A tryptophan sits on a short helix near the start of this target, a DUF1488 family protein. Around it lie a tyrosine and a pair of glutamates, and just beyond, the chain opens into a loop that carries a proline and a histidine.

The target sequence: MRIREETYWEWADPQLHSRSHDELLSDGSSIDVQVRLSRTGATQLFLGVYASHGKAMVEEYYKNRPGESMTRAMVWGVDRARALLTGGLPVEQAPLRRQA

The starting design, a helical minibinder of 80 residues: SPSLTAQIEQKIEDHRKLVIAQEGPGISEASQLEALVFFAEYMIYKLKKEGSEDAARQIKVYEKALARLQRELAAAEAAQ

This is the structural model for those sequences.
């Protein structure tokens, strides 16, 4: 059960259709990555990382992922969320671990 | 003119129709109810940020609807 913070609710838009990737880890922590097209066709991305008791560890969103399809943005977002959960290097600092 | 409660229940029903249109007619009742719970939570959050007396009246109606939707969702999940 996730406790959403202000970043999630600023992201949320009931009028837009989102694709979601949801992971629940064995220690009870979880990842939520969502992508959608804005009303103007820009690719938008949300990612959230949550502790086992549901408190948000990280919530980020991006209003525009220039030049990225929803599929590419999803892959990037999942990779970043997993890295943030493990305390690893930021995804943008290790581009070769991304789909090329 | 419809009461505030009737107006808000119509907005909730309009959102249900949108969800069905987006997901297709085979969407389960539980999935529909999840979307309506989300919609009510979203509306409450936005109305709290607005902070007006009119928003406060709407929040009370949405909170009542949210509680109902949550009970309906629990029932739908239990019936699976």
């Amino acid at each position: 059960m996730r406790i959403r913070e202000e970043t999630y609710w600023e992201w949320a838009d009931p009028q837009l259709h989102s694709r979601s990737h949801d992971e629940l880890l064995s220690d009870g922590s979880s990842i939520d990555v969502q992508v959608r097209l804005s009303r103007t066709g820009a690719t938008q991305l949300f990612l959230g990382v949550y502790a086992s008791h549901g408190k948000a560890m990280v919530e980020e969103y991006y209003k525009n992922r220039p030049g990225e399809s929803m599929t590419r943005a999803m892959v990037w977002g999942v990779d970043r969320a997993r890295a943030l959960l493990t305390g690893g290097l930021p995804v943008e600092q290790a581009p070769l671990r991304r789909q090329a | 003119s419809p009461s505030l409660t009737a107006q808000i229940e119509q907005k909730i029903e309009d959102h249900r129709k949108l969800v069905i249109a987006q997901e297709g007619p085979g969407i389960s009742e539980a999935s529909q109810l999840e979307a309506l719970v989300f919609f009510a939570e979203y509306m409450i959050y936005k109305l709290k940020k607005e902070g007006s007396e009119d928003a406060a009246r709407q929040i009370k109606v949405y909170e009542k609807a949210l509680a109902r939707l949550q009970r309906e969702l629990a029932a739908a999940e239990a019936a699976q």

Every structure and outcome here comes from a structural model, so the effects are plausible predictions that no experiment has checked.

At the start, the binder's second helix lays Phe38, Glu41, Tyr42 and Tyr45 against the target's Trp9, and its Lys49 forms a salt bridge with target Glu6. The first helix follows the target's loop from Pro14 to His17. Each candidate makes one edit to the parent, meaning the best design so far, and replaces it only by ranking better.

## Candidate 1: K46P

K46P, in the binder's second helix, ranks worse than the parent. Lys46 only grazes the target's Trp9 and Glu10, yet with proline there the model cannot place the binder reliably. Proline lacks the backbone NH that a helix uses for hydrogen bonding, so it probably distorts the helix that holds much of the interface.

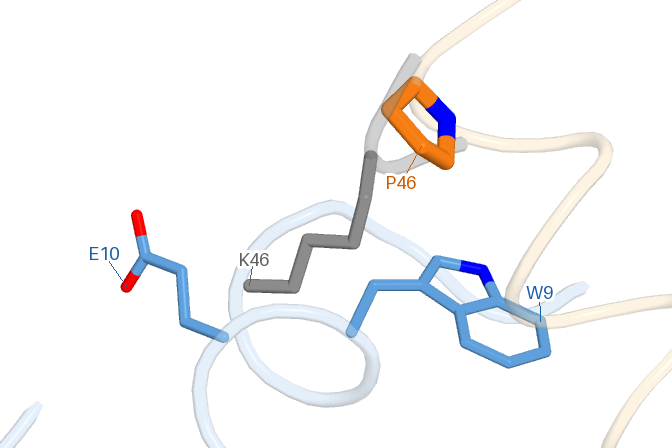
K46P near target Trp9 and Glu10, with the old side chain in gray, the new one in orange and target residues in blue. In every panel, a dashed line is a polar contact in that particular model; the text goes by what most predictions agree on, which may be fewer bonds.

## Candidate 2: D14N

D14N leaves the ranking about where it was. Neither aspartate nor asparagine at this spot on the binder's first helix keeps in contact with the target, so removing the charge seems to matter little. The parent stays.

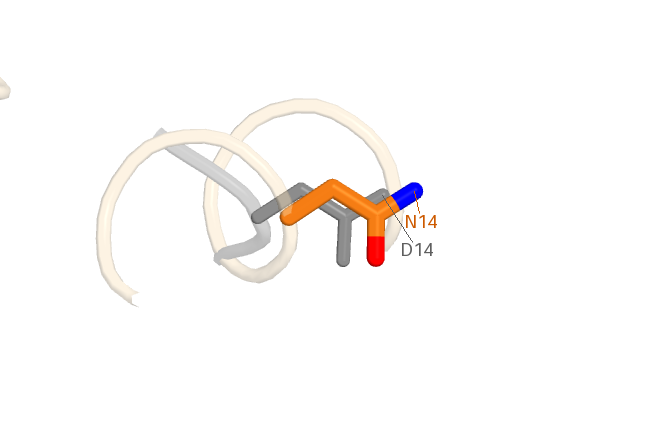
D14N, with no target residue close enough to draw.

## Candidate 3: S31K

S31K brings a predicted gain. The position lies on the binder's second helix, where neither serine nor lysine makes a lasting contact with the target, so the contacts do not explain the result. Lysine's greater preference for helices is one possible contributor. Lys31 is carried forward.

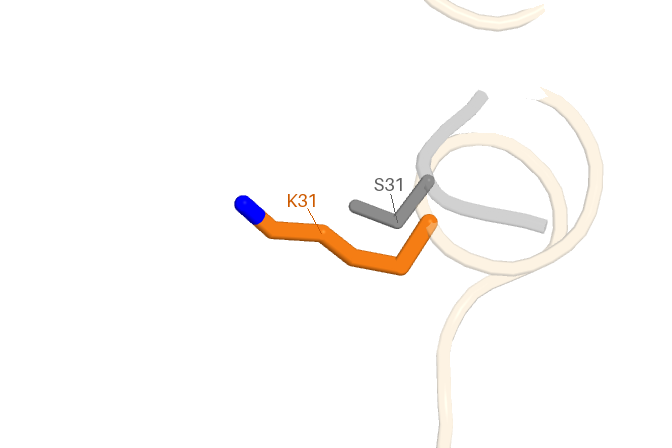
S31K, with no target residue near enough to appear.

## Candidate 4: Y45F

With Y45F, the design ranks level with the parent. The binder's Tyr45 rests against target Trp9, and phenylalanine keeps that contact while also reaching target Glu6. The two side chains differ only by a hydroxyl, which appears dispensable here. Without a gain, tyrosine remains.

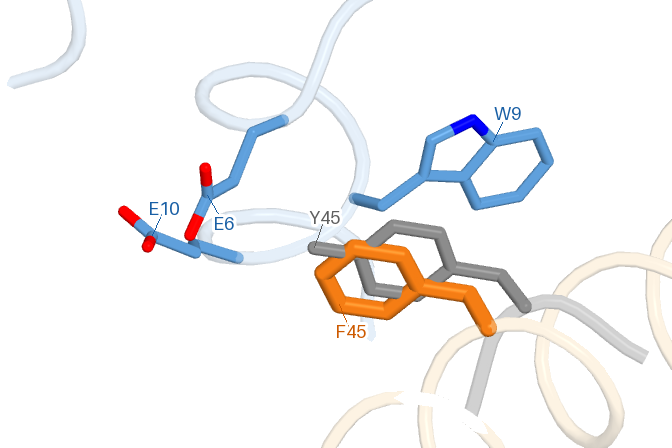
Y45F beside target Glu6, Trp9 and Glu10.

## Candidate 5: F38L

F38L is a predicted loss. From the binder's second helix, Phe38 spans the junction of the target's helix and loop, touching Tyr8, Trp9, Ala12 and Pro14. Leucine holds on to Tyr8 alone. It is still hydrophobic, but probably lacks the broad, flat surface needed to cover this patch.

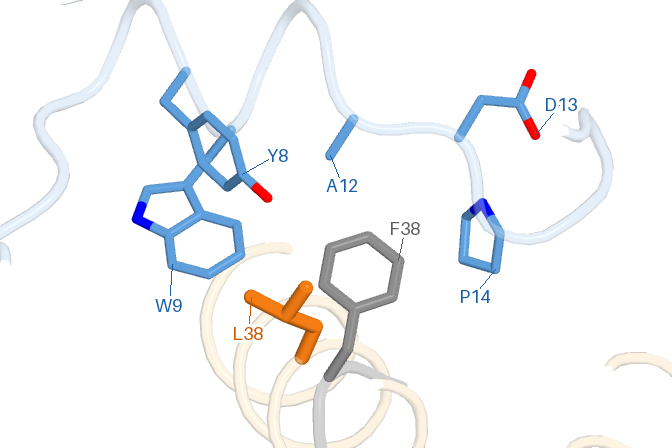
F38L among target Tyr8, Trp9, Ala12, Asp13 and Pro14.

## Candidate 6: I59V

I59V makes no real difference to the ranking. It trims one carbon from a side chain on the binder's third helix, and neither version engages the target in a sustained way. Isoleucine stays in the parent.

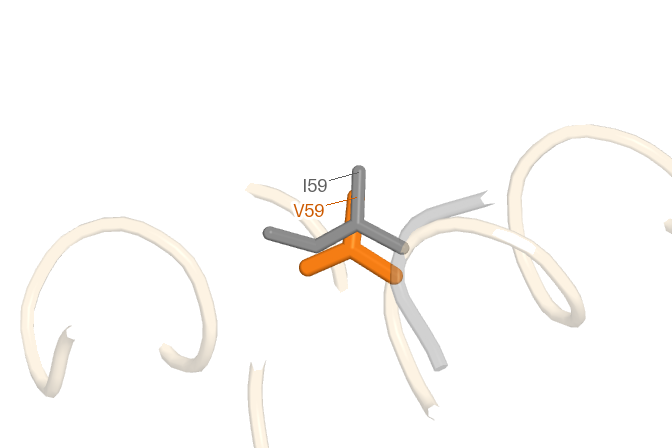
I59V, with no target residue within drawing range.

## Candidate 7: E23D

E23D ranks about the same as the parent. Glu23, on the binder's first helix, lies against target His17 and hydrogen-bonds to it, whereas the shorter aspartate hardly reaches that residue. Losing the bond at no clear cost suggests that it contributes little, as is common for polar contacts that compete with water.

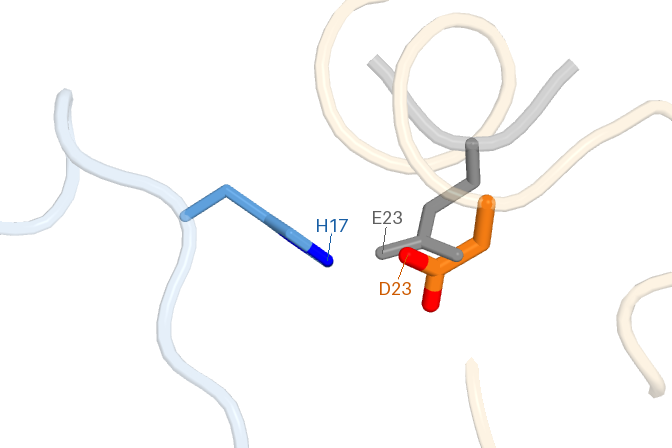
E23D next to target His17.

## Candidate 8: Y45D

Y45D ranks worse. Where the binder's Tyr45 meets target Trp9, the aspartate ends up against target His17, because the binder adopts a different pose. Removing the ring probably undermines the original arrangement, and a negative charge near the target's Glu6 and Glu10 may add to the trouble.

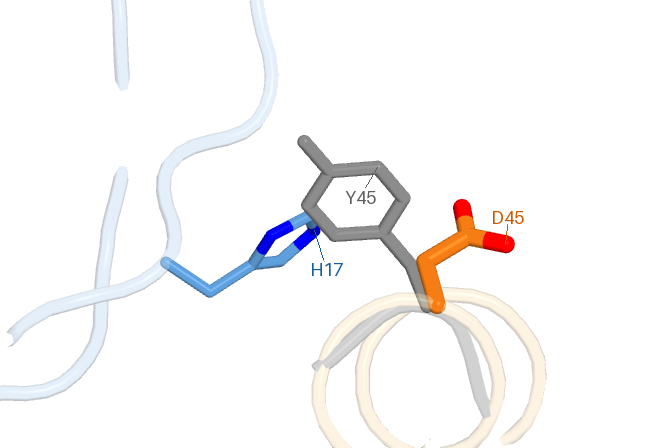
Y45D with target His17, the old binder laid onto the new pose.

## Candidate 9: E23H

The ranking holds steady with E23H. Histidine reproduces what the binder's glutamate does, both touching target His17 and hydrogen-bonding to it. A negative charge therefore seems unnecessary at this position, though the parent keeps Glu23.

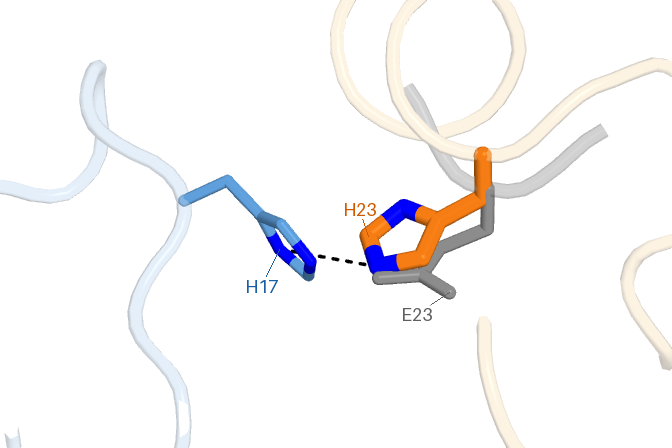
E23H alongside target His17.

## Candidate 10: Y45I

Y45I comes out as a predicted loss. The binder's new isoleucine still touches target Trp9, so the mere presence of that contact cannot account for the difference. Since phenylalanine is tolerated, shape is the likely reason: a flat aromatic ring may fit against the tryptophan better than a branched aliphatic group does.

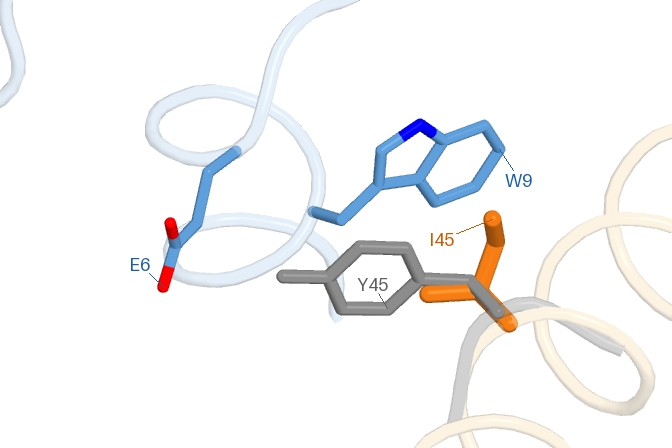
Y45I near target Glu6 and Trp9.

## Candidate 11: F38W

F38W ranks better than the parent. Tryptophan preserves the contacts with target Trp9, Ala12 and Pro14, and forms a hydrogen bond to target Tyr8, which phenylalanine simply leans on. Elsewhere, the binder's Tyr45 picks up a contact with target Glu6.

The indole offers a wider face and an NH donor, and either could help at a site where the smaller leucine loses ground. Trp38 joins Lys31 in the parent.

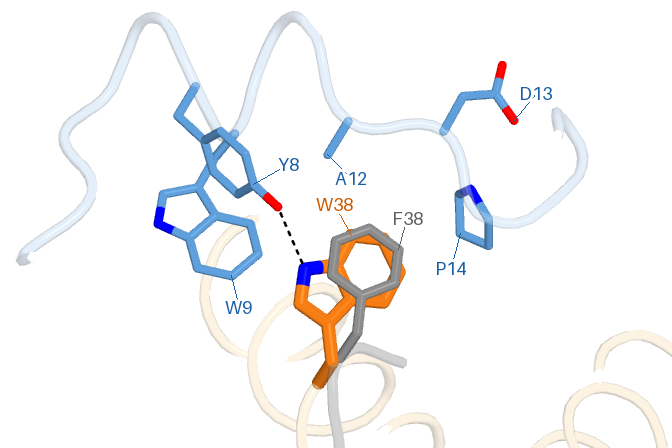
F38W with target Tyr8, Trp9, Ala12, Asp13 and Pro14.

## Candidate 12: K46R

K46R yields neither a predicted gain nor a loss. In the current parent, the binder's Lys46 forms a salt bridge with target Glu10. Arginine finds no consistent partner, and the contact between binder Gln22 and target His17 also drops away. That particular salt bridge thus looks optional, at least while the position stays positive. Lysine is retained.

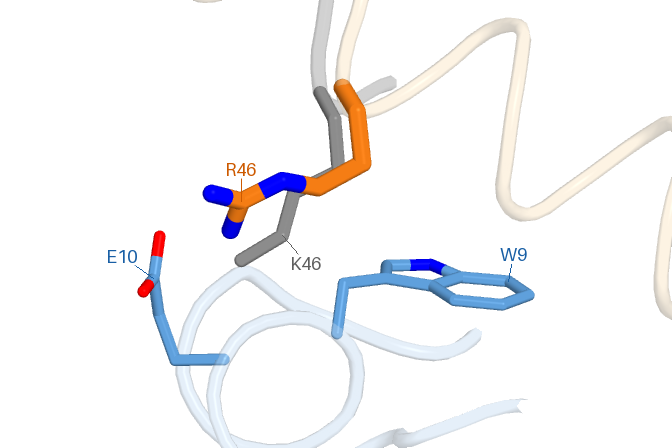
K46R beside target Trp9 and Glu10.

## Candidate 13: W38Y

W38Y ranks far worse. Tyrosine still touches the target's Tyr8, Trp9, Ala12 and Pro14, but the hydrogen bond to Tyr8 gives way to one with the backbone of target Asp13. The binder's Tyr45 also loses touch with target Glu6.

With so much of the patch still covered, the contacts do not fully explain a drop this large. The indole's shape and the placement of its donor may suit the site in a way that tyrosine cannot copy.

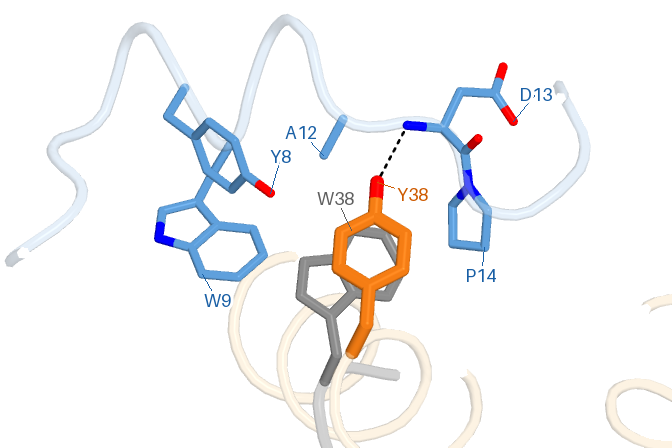
W38Y amid target Tyr8, Trp9, Ala12, Asp13 and Pro14.

## Candidate 14: K46E

K46E produces a predicted loss. The salt bridge to target Glu10 disappears, and the glutamate makes no stable contact in its place. Target Glu6 also loses both its contact with binder Tyr45 and its salt bridge with binder Lys49. Because arginine gives up the Glu10 bridge without penalty, the likelier cause is repulsion between the new negative charge and this acidic face of the target.

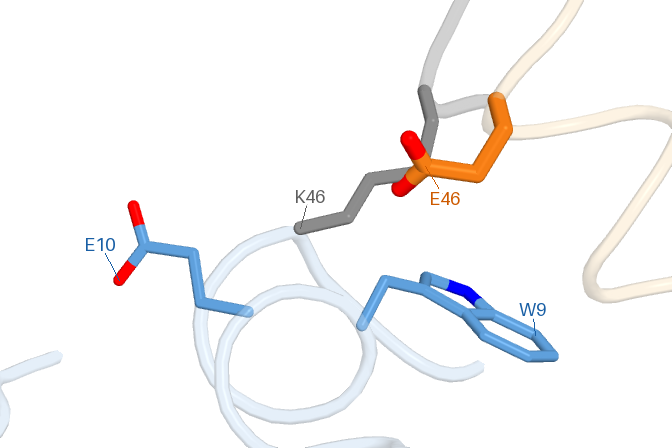
K46E near target Trp9 and Glu10.

## Candidate 15: Y42L

With Y42L, the design ranks worse. Tyr42, on the binder's second helix, lies across target Trp9, Ala12 and Pro14. Leucine touches these and target Asp13 too, but the pose shifts.

The binder's Trp38 parts from target Trp9, its His15 trades packing against target Pro14 for a hydrogen bond to that residue's backbone, and its Leu18 slides from target Gln15 to Leu16 and His17. The tyrosine ring may help seat the whole interface, and the new contacts apparently do not make up for its removal.

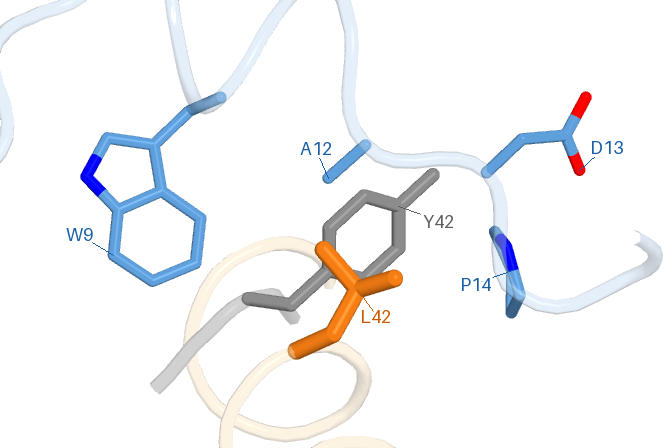
Y42L with target Trp9, Ala12, Asp13 and Pro14.

## Candidate 16: Q22W

Q22W is a predicted gain. On the binder's first helix, Gln22 reaches only target His17, while tryptophan stretches along Gln15, Leu16 and His17. Broader coverage of the loop plausibly explains the improvement, which comes even though binder Tyr45 loses its contact with target Glu6. Trp22 becomes part of the parent.

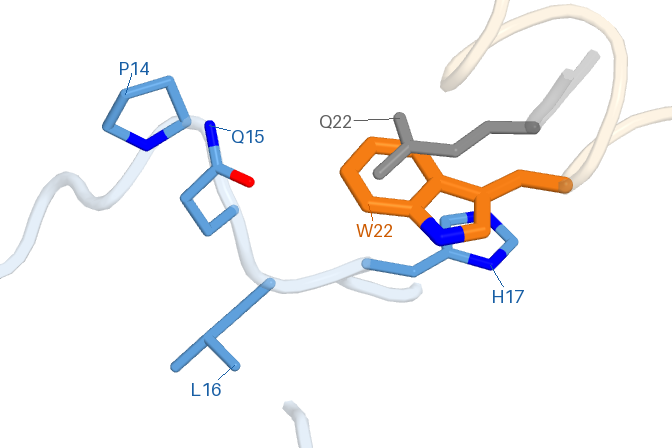
Q22W beside target Pro14, Gln15, Leu16 and His17.

## Candidate 17: E23W

E23W leaves the ranking essentially unchanged. The binder's hydrogen bond to target His17 is replaced by a ring resting against the same residue. Unlike its neighbor at position 22, this tryptophan reaches no further along the loop, which may be why the added bulk earns nothing. Glu23 stays.

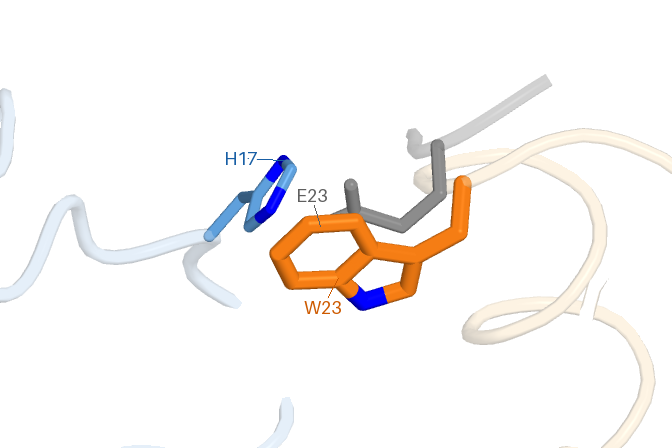
E23W next to target His17.

## Candidate 18: Y45N

Y45N results in a large predicted loss. The binder's Tyr45 sits against target Trp9, and with asparagine in its place the model finds no dependable pose. Asparagine is uncharged, so repulsion cannot be the common thread at this position. The missing aromatic ring fits all the losses here, and asparagine's weak preference for helices may compound it.

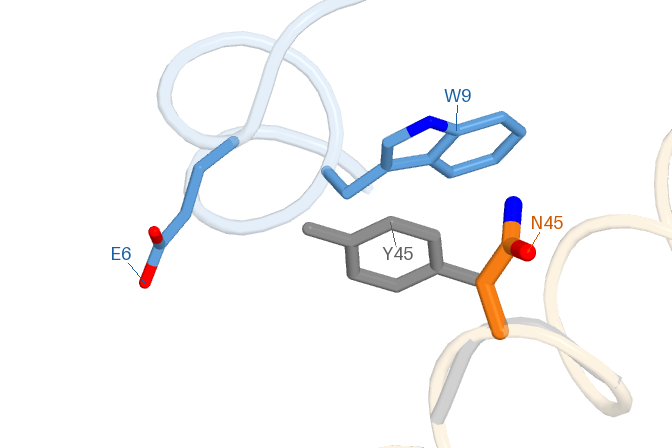
Y45N with target Glu6 and Trp9, the variant laid onto the earlier design's pose.

## The resulting design

The best design carries Q22W/S31K/F38W and ranks far better than the start.

Its sequence: SPSLTAQIEQKIEDHRKLVIAWEGPGISEAKQLEALVWFAEYMIYKLKKEGSEDAARQIKVYEKALARLQRELAAAEAAQ

The model is confident in this interface. From the binder's first helix, His15 meets target Pro14, Leu18 meets target Gln15, Trp22 covers target Gln15 through His17, and Glu23 hydrogen-bonds to that histidine.

From the second helix, Trp38 hydrogen-bonds to target Tyr8 and joins Tyr42 over target Ala12 and Pro14, with Phe39 also touching the proline. The binder's Tyr42 and Tyr45 lie against target Trp9, its Lys46 now hydrogen-bonds to that tryptophan's backbone, and its Lys49 pairs with target Glu6.

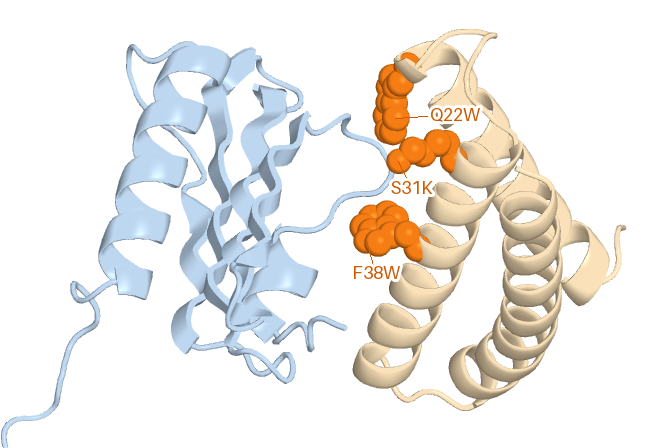
The whole final complex, with the target in pale blue, the binder in pale orange and the side chains changed by Q22W/S31K/F38W as orange spheres.

## What this target wants

The predictions favor a row of aromatic side chains on the binder's second helix, facing the target from Tyr8 and Trp9 to Pro14. Of the residues tried, tryptophan does best at binder position 38, tyrosine beats leucine at 42, and either tyrosine or phenylalanine serves at 45. On the first helix, a tryptophan at 22 extends the interface along the target's loop, while position 23 accepts quite different side chains.

Near the target's Glu6 and Glu10, the predictions favor lysine or arginine at binder position 46. The binder's Lys49 supplies a salt bridge there, although no edit tests its worth. Lysine at 31 also helps, for reasons the contacts do not reveal.

The choices to avoid in the binder are leucine or tyrosine in place of Trp38, nonaromatic replacements at 42 or 45, a negative charge at 45 or 46, and proline within the helix that faces the target's tryptophan.